# Tuning a nanobody against oxaloacetate tautomerase

The starting design is a 122-residue nanobody modelled against oxaloacetate tautomerase from Sedentaria.

Target sequence, possibly a single domain: MAANLRDFHKFGRKIVGVGFNYKSLMKEMGVKASSVPRIYLKAPSSYVTQEGKVKIPNWSPQSIWYEVELGVIIGENLKKASPERALEGIGGYCTALDFTCKDTLLAAREQGLSWAMSKSFDTACAVGDFIPKENFPDPTDVNLWLTLNGISKQKGHSSDMTWSAPQLVSIISQYLTLEPGDLILSGTPSGMGIISPGDEIRAGIEGVDEVRFQVE

Starting nanobody: QVQLVETGGGLVQAGGSLRLSCAASGNKIRVLTMGWYRQAPGKQRELVAAINRDLDPSYADSVQGRFTISRDNAKNAVYLQMNSLTPEDTAVYFCNAIIVDEDDPEFAEEYWGQGTQVTVSS

Predicted starting complex, target first:
Amino acid sequence: MAANLRDFHKFGRKIVGVGFNYKSLMKEMGVKASSVPRIYLKAPSSYVTQEGKVKIPNWSPQSIWYEVELGVIIGENLKKASPERALEGIGGYCTALDFTCKDTLLAAREQGLSWAMSKSFDTACAVGDFIPKENFPDPTDVNLWLTLNGISKQKGHSSDMTWSAPQLVSIISQYLTLEPGDLILSGTPSGMGIISPGDEIRAGIEGVDEVRFQVE
Amino acid sequence: QVQLVETGGGLVQAGGSLRLSCAASGNKIRVLTMGWYRQAPGKQRELVAAINRDLDPSYADSVQGRFTISRDNAKNAVYLQMNSLTPEDTAVYFCNAIIVDEDDPEFAEEYWGQGTQVTVSS
Repeated sequence: MAANLRDFHKFGRKIVGVGFNYKSLMKEMGVKASSVPRIYLKAPSSYVTQEGKVKIPNWSPQSIWYEVELGVIIGENLKKASPERALEGIGGYCTALDFTCKDTLLAAREQGLSWAMSKSFDTACAVGDFIPKENFPDPTDVNLWLTLNGISKQKGHSSDMTWSAPQLVSIISQYLTLEPGDLILSGTPSGMGIISPGDEIRAGIEGVDEVRFQVE
Repeated sequence: QVQLVETGGGLVQAGGSLRLSCAASGNKIRVLTMGWYRQAPGKQRELVAAINRDLDPSYADSVQGRFTISRDNAKNAVYLQMNSLTPEDTAVYFCNAIIVDEDDPEFAEEYWGQGTQVTVSS
């Protein structure tokens, strides 16, 4: 029995993120290109939907950063998929916010440790509604945006990605089986920054969707 | 060691103008977004304006049309021209920047100045 992908955040078994997938972000920061995507995991327990609030963990009160991302929701089992097969197996998309604890991320990098605490704390993955692929425009031709307290902080176009959604899905499927309800976070554009208690975050895909989260 | 130093605050009558300046200094730094926040007594700090390396500004609604943010990338400096000031603009203004160490470019950090007082009398 196929799961209802509207509930991907309730039953999906993995969240896979990609670092430095926007060329303009890499150029702005001075980050060198990589021949392979930088992938990491977020625990599904980190999901929050618009019914909830983003909660800053008390162990890292001034180091939580926002990242707007195009979420890619898997619709079929995909293992060792070509990019063409990967595209067919995508079920749809969502607006997503990839919250990251930067101070624990730096510490983990310096010590060669896991990014689990930096990426997987409660509410670290805020998601909007599932949008079926048949109701979504060309995912390589969309504009992502984010405002913090009404002020524009991020804007980016998906054609700026080094790896497109089907390329990421294809590559990831070489290492692990993707299943219906899994979420791929396809990277964030320039303009990342810190959230604080009391902030309002709005984000979306221009002409398609908008999400709103309060921070506590 | 990275430092942000603000100048230009002071006392001004309503309708007047002030210009704030802030420069980032440090060894082998790349300055990304720069901006200004303000904090009035008893209120939370709020973002006033920000500007990226491509010189694209953004503003809070409350200052749109009255304030102008600009930057000089060669000096790692950001400026806030504040016109048509009202008593509601009275606050400590903080310079803010997102900065990358060029020797470790995959990790950006946020830096703050110590703040400069702006007081607008009626």

Numbering runs sequentially along each chain, not by an antibody scheme. Every structure and binding change described here is a computer prediction, not a laboratory observation.

The nanobody's CDR3 loop supplies most of the interface. Its Ile98 and Ala108 rest on target Trp65, Phe107 lies against target Lys102 and Leu106, and Asp104 and Glu106 form salt bridges with target Arg109 and Arg38, respectively. CDR1 meets the target helix carrying Glu28 and Met29, while CDR2 and the framework reach the strand around target Ile151. Each design is compared with the parent, the best sequence so far.

## Design 1

Q: What does R53K+E109M do?

A: The calculation favors it, and it becomes the parent. In CDR2, Lys53 has less contact with target Glu28 than arginine had. In CDR3, Glu109 grazed target Trp65 and Leu106, whereas Met109 grazes Ser63, Trp65 and Lys102. Binder Ala108 also gains a backbone hydrogen bond to target Lys102. The loop may settle better, but this comparison cannot divide the credit.

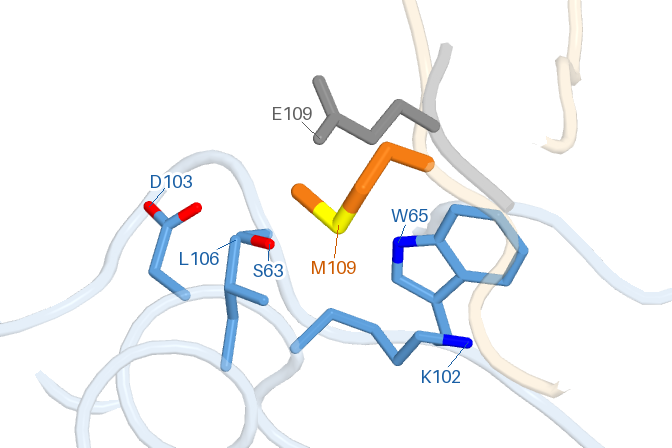
E109M near target Ser63, Trp65 and Lys102, with the old side chain gray, the new one orange and target residues blue. These views use one predicted model apiece and draw its polar contacts as dashes; the discussion ignores those that don't recur across predictions.

## Design 2

Q: How does S58G fare in CDR2?

A: It is a better predicted binder and is carried forward. The serine's hydrogen bond to the backbone of target Ser152 disappears, glycine only brushes target Ile151, and binder Ala60 leaves that isoleucine. Elsewhere, binder Glu110 gains a hydrogen bond to target Ser63. The local contacts do not explain the improvement.

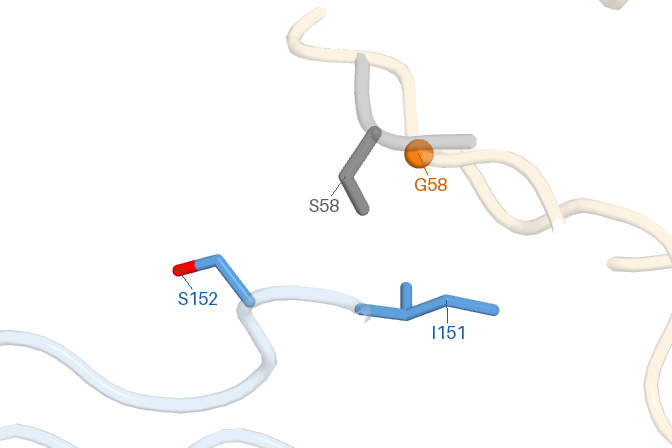
S58G beside target Ile151 and Ser152.

## Design 3

Q: What happens with F107Y+E110R in CDR3?

A: The pair is strongly disfavored by the calculation. In the parent, Phe107 nestles among target Lys102, Leu105, Leu106 and Arg109, while Glu110 hydrogen-bonds to target Ser63 and Trp65. The variant cannot be placed reliably, so blaming either the added hydroxyl or the charge reversal would be a guess.

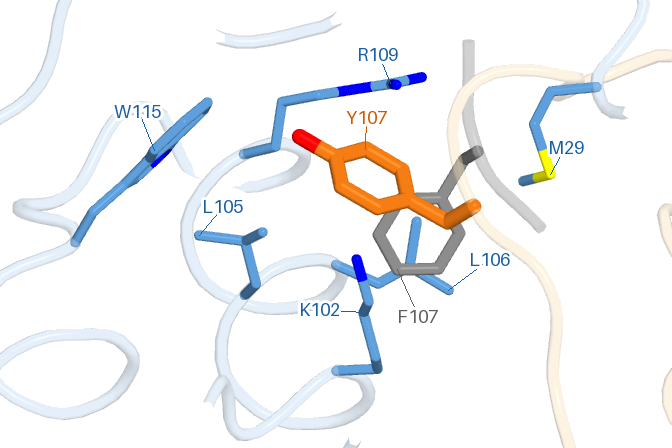
F107Y with target Lys102, Leu105, Leu106 and Arg109.

## Design 4

Q: What about L32F+A50Q?

A: This is a much poorer predicted binder. In CDR1, Phe32 keeps leucine's contact with target Glu28 and adds Met29. In CDR2, where alanine hardly reached target Lys153, Gln50 lies against Ile151 and hydrogen-bonds to Lys153 and the Ser152 backbone. Binder Phe107, however, loses target Lys102. The extra bulk may disturb the wider fit despite the new contacts.

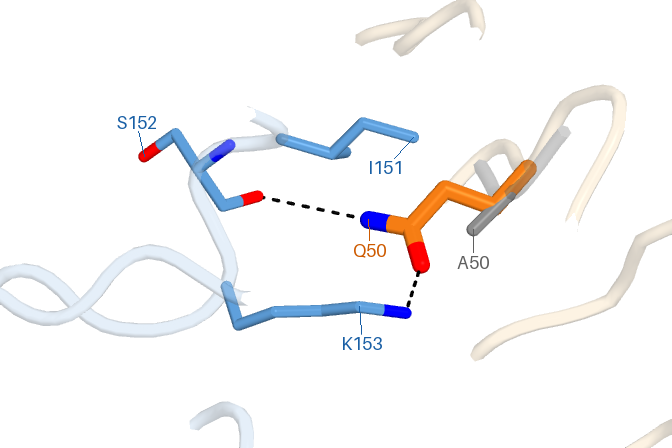
A50Q beside target Ile151, Ser152 and Lys153.

## Design 5

Q: How does K53R+V100F compare with the parent?

A: The calculation heavily disfavors it. The parent's Lys53 and Val100 sit against target Glu28 and Met29, respectively, and the variant has no trustworthy pose to compare. Arginine was accommodated in the starting design, so crowding by phenylalanine is a plausible but unproven cause.

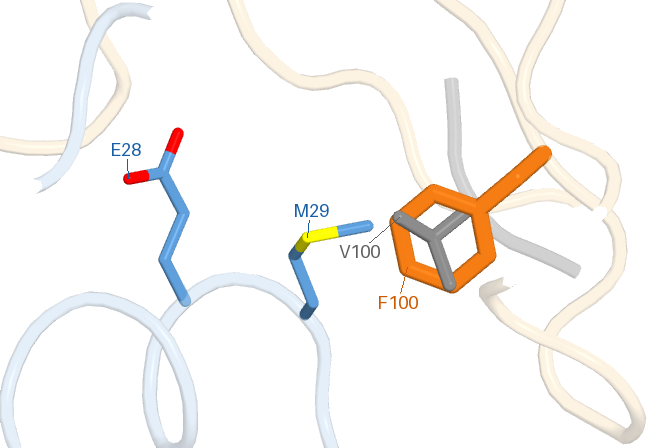
V100F next to target Glu28 and Met29.

## Design 6

Q: What comes of T33D+Y59E?

A: A better predicted binder results, and both substitutions enter the parent. In CDR1, Thr33 scarcely met target Lys153, but Asp33 forms a salt bridge with it. Position 59 in CDR2 only skims target Ile151 before and after. The charge pairing is the likelier explanation, though it is not tested alone.

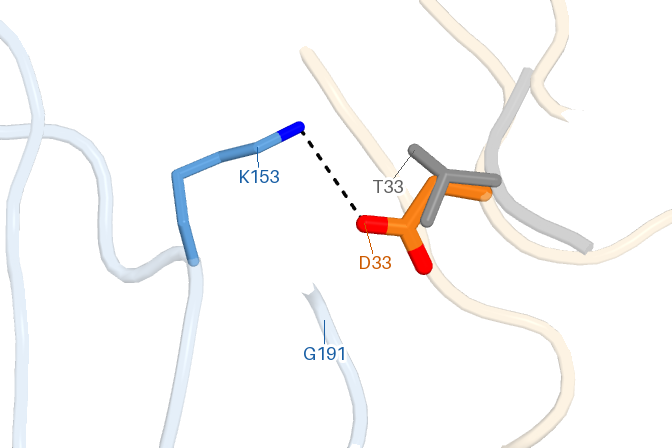
T33D with target Lys153 and Gly191.

## Design 7

Q: What is the effect of L32F+E110V?

A: It is strongly disfavored by the calculation. Binder Phe32 again adds target Met29. Val110 touches target Trp65 and Ile194 but cannot make glutamate's hydrogen bond to Ser63. The pose shifts, and binder Ala108 and Met109 both lose their hold on target Lys102. Either substitution could be responsible.

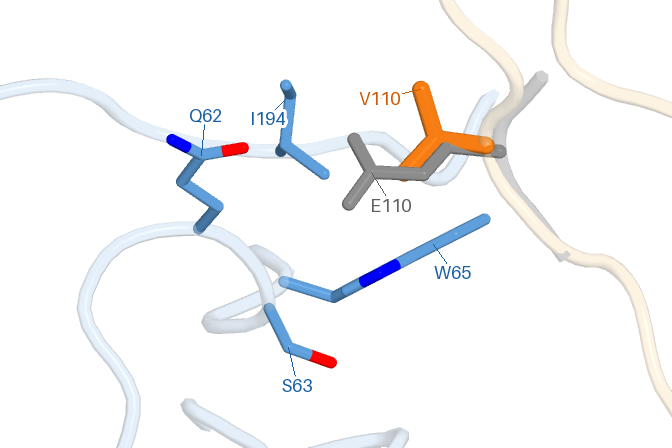
E110V among target Ser63, Trp65 and Ile194.

## Design 8

Q: What if E59Y+M109E restores two starting residues?

A: The design is a poorer predicted binder. Position 59 stays at the fringe of target Ile151. Met109 rested against target Lys102, whereas Glu109 merely grazes Trp65 and Leu106, and binder Trp112 loses target Ile194. Methionine may suit the hydrocarbon stem of the lysine better than a carboxylate does.

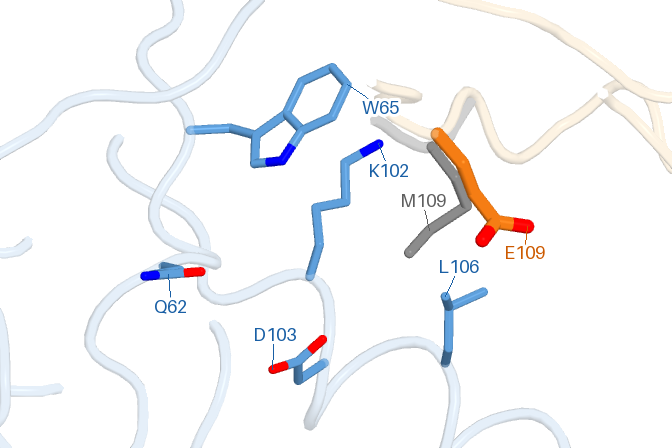
M109E near target Trp65, Lys102 and Leu106.

## Design 9

Q: How does L32Y+F107W turn out?

A: It comes out a far poorer predicted binder. Both substitutions enlarge side chains already in contact, Leu32 with target Glu28 and Phe107 with the target helix around Leu106. Crowding is conceivable, but no dependable pose emerges to check it.

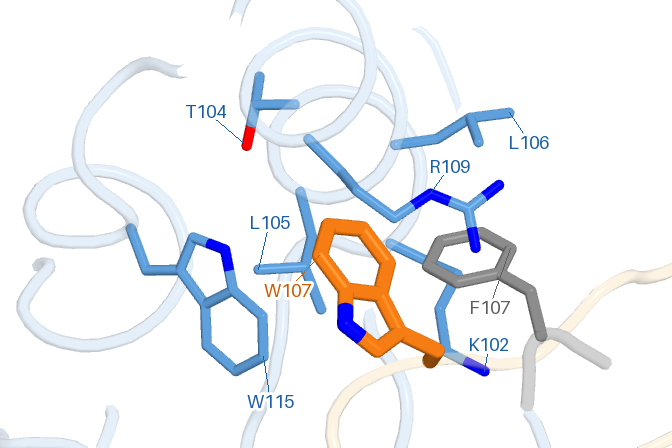
F107W, laid onto the earlier design's pose, near target Lys102, Leu105, Leu106 and Arg109.

## Design 10

Q: What follows from L32E+D33L in CDR1?

A: The calculation disfavors it by a wide margin. The nanobody docks differently, with Glu32 on target Pro83 and Leu33 on target Trp163. In the parent's pose, these substitutions would put an acid beside target Glu28 and remove the salt bridge to Lys153, which may explain the move.

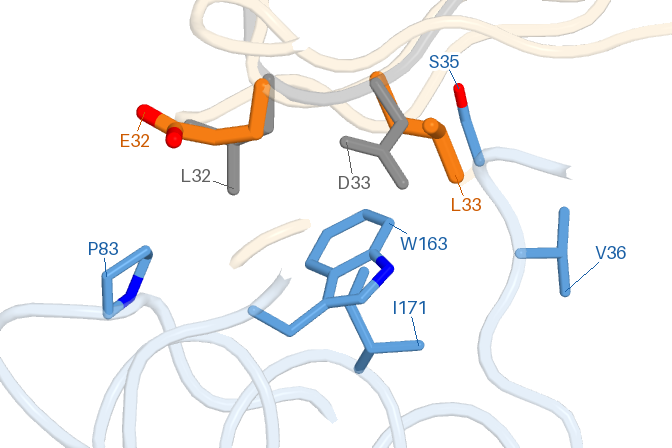
L32E+D33L, with the old binder laid onto the new pose, near target Pro83 and Trp163.

## Design 11

Q: What does the double reversion K53R+E59Y do?

A: Predicted binding is about the same, and the parent stays. Arg53 meets target Glu28 as lysine did, position 59 remains peripheral, and binder Met109 adds target Asp103. This suggests that positions 109 and 33 drove the outcomes of designs 1, 6 and 8, unless the reversions cancel each other.

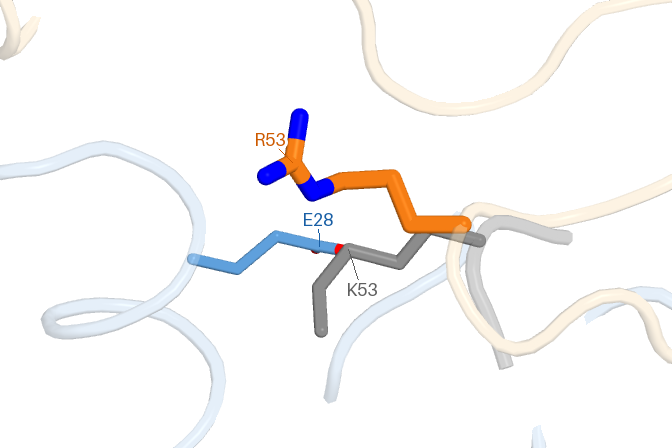
K53R beside target Glu28.

## Design 12

Q: And G58S+F107S?

A: The calculation has no clear preference, so the parent is kept. Ser58 regains its hydrogen bond to the target Ser152 backbone. Ser107 retains only target Leu106 from phenylalanine's broad patch, and binder Ala108 and Met109 let go of target Lys102. Gains and losses may offset, but glycine was favored at 58 earlier, so the contacts give no tidy explanation.

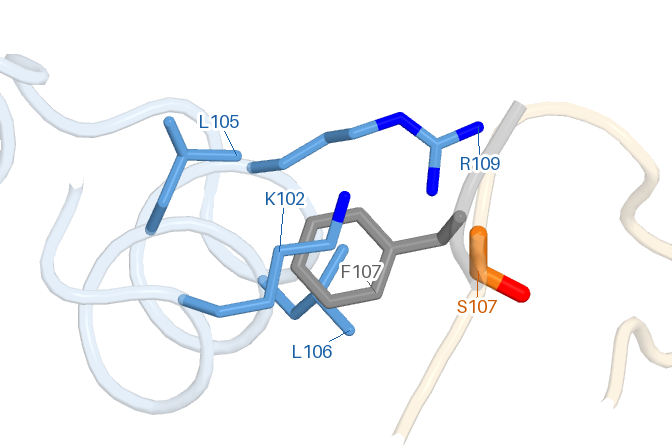
F107S facing target Lys102, Leu105, Leu106 and Arg109.

## Design 13

Q: How does R30Y fare in CDR1?

A: It is disfavored by the calculation. Arg30 lies along target Met29, while tyrosine gives up that contact and only brushes Glu28. A long, flexible side chain probably follows this helix better than a rigid ring does.

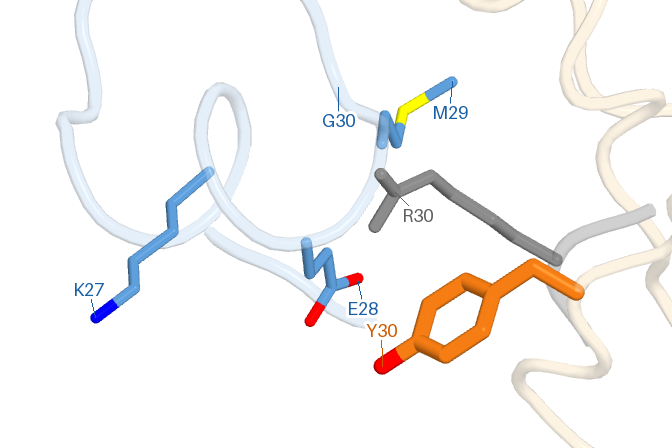
R30Y near target Glu28 and Met29.

## Design 14

Q: What happens when E106D+A108G shortens two CDR3 side chains?

A: The result is a poorer predicted binder. Asp106 keeps target Phe20 and the Arg38 salt bridge but no longer reaches Val31. Gly108 keeps the backbone hydrogen bond to target Lys102 but loses Trp65. Since the polar links survive, lost packing or a floppier loop is the likely cost.

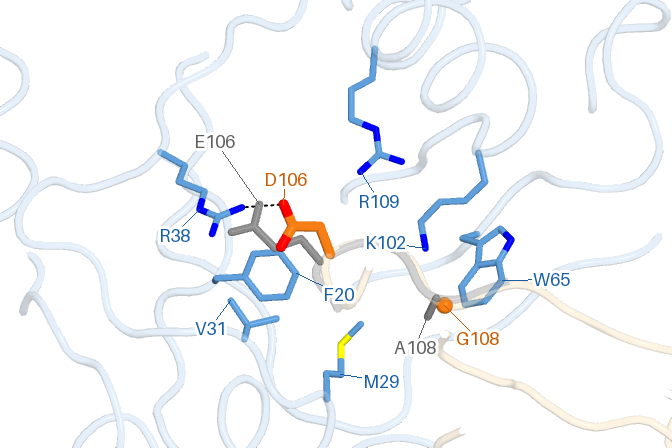
E106D+A108G with target Phe20, Val31, Arg38, Trp65 and Lys102.

## Design 15

Q: What does A108P do in CDR3?

A: It leaves predicted binding essentially level and is not adopted. Proline preserves alanine's contact with target Trp65 and backbone hydrogen bond to Lys102, and adds Met29. Binder Arg30 gains hydrogen bonds to the backbone of target Lys27 and Glu28. The ring appears to fit, without any clear benefit.

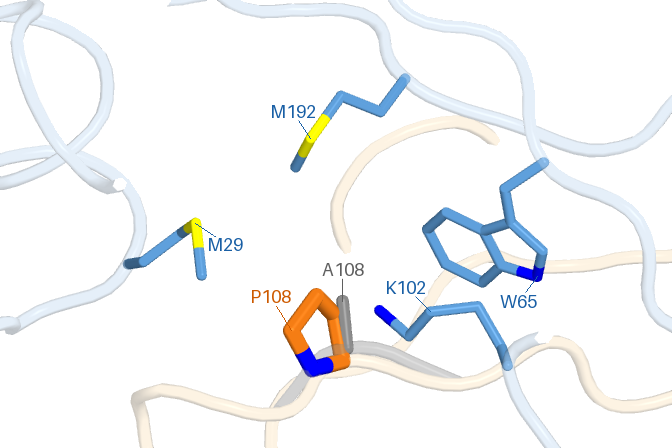
A108P among target Met29, Trp65 and Lys102.

## Design 16

Q: What does V100P do in the same loop?

A: The calculation disfavors it. Proline touches target Met29 as valine did. Binder Arg30 gains hydrogen bonds to the target backbone and Lys53 a salt bridge to target Glu28, but Met109 loses target Lys102. Proline may constrain the loop awkwardly, though the contacts do not settle the cause.

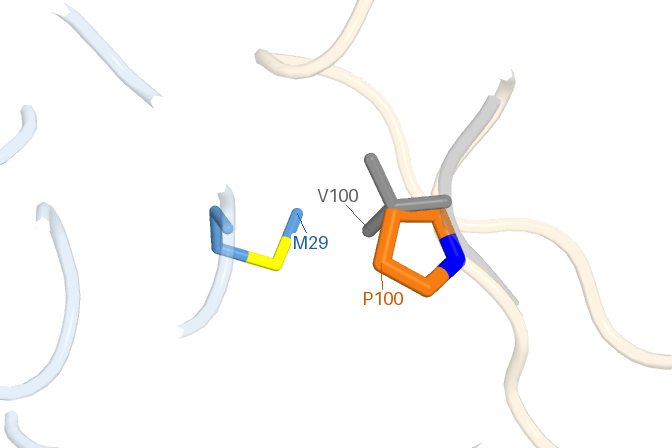
V100P beside target Met29.

## Design 17

Q: Where does R30Y+D104T land?

A: It is a poorer predicted binder. Tyr30 trades target Met29 for Glu28, and Thr104 exchanges the salt bridge with target Arg109 for contact with Leu106. Elsewhere, binder Pro105 gains a backbone hydrogen bond to target Arg109, while Glu106 loses target Phe20 and Met109 loses target Lys102. Because R30Y is disfavored alone, the role of D104T is unclear.

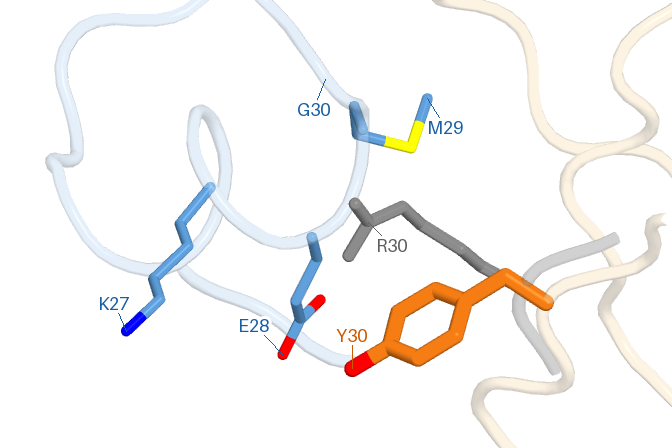
R30Y alongside target Lys27, Glu28, Met29 and Gly30.

## What the predictions favor

Design 6 is the best overall. It carries T33D+R53K+S58G+Y59E+E109M and is a far better predicted binder than the start, with a confidently modelled interface.

Final nanobody: QVQLVETGGGLVQAGGSLRLSCAASGNKIRVLDMGWYRQAPGKQRELVAAINKDLDPGEADSVQGRFTISRDNAKNAVYLQMNSLTPEDTAVYFCNAIIVDEDDPEFAMEYWGQGTQVTVSS

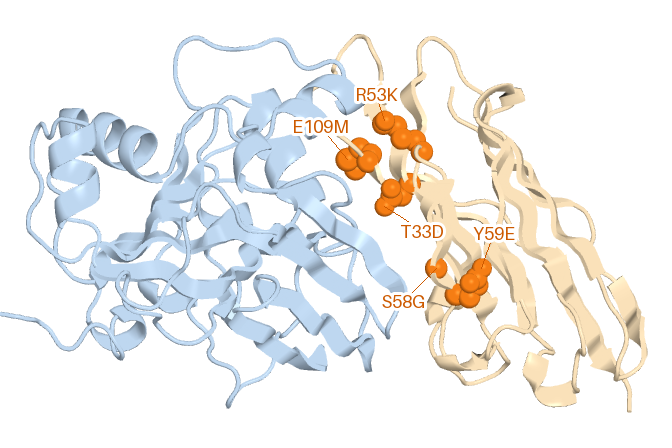
The final complex, with the target pale blue, the binder pale orange and side chains that differ from the start as orange spheres.

CDR3 carries most of this interface. The predictions favor nonpolar side chains in Val100 against target Met29, alanine or proline at 108 against target Trp65, and probably Met109 along target Lys102. Binder Phe107 makes broad contacts, yet serine is tolerated there alongside G58S.

The favored design also places acids opposite basic or polar partners: binder Asp33, Asp104, Glu106 and Glu110 meet target Lys153, Arg109, Arg38 and Ser63, respectively, although none is tested alone. Single substitutions support arginine over tyrosine at binder position 30, glycine over serine at 58 and valine over proline at 100. Positions 53 and 59 seem to accept either residue tried.

On the evidence of paired substitutions, the predictions argue against an aromatic or acid at binder position 32, added bulk at 50, 100 or 107, replacing Glu110, and shortening 106 and 108 together. They favor modestly sized side chains and matched charges that preserve the pose, and extra contacts alone do not ensure better predicted binding.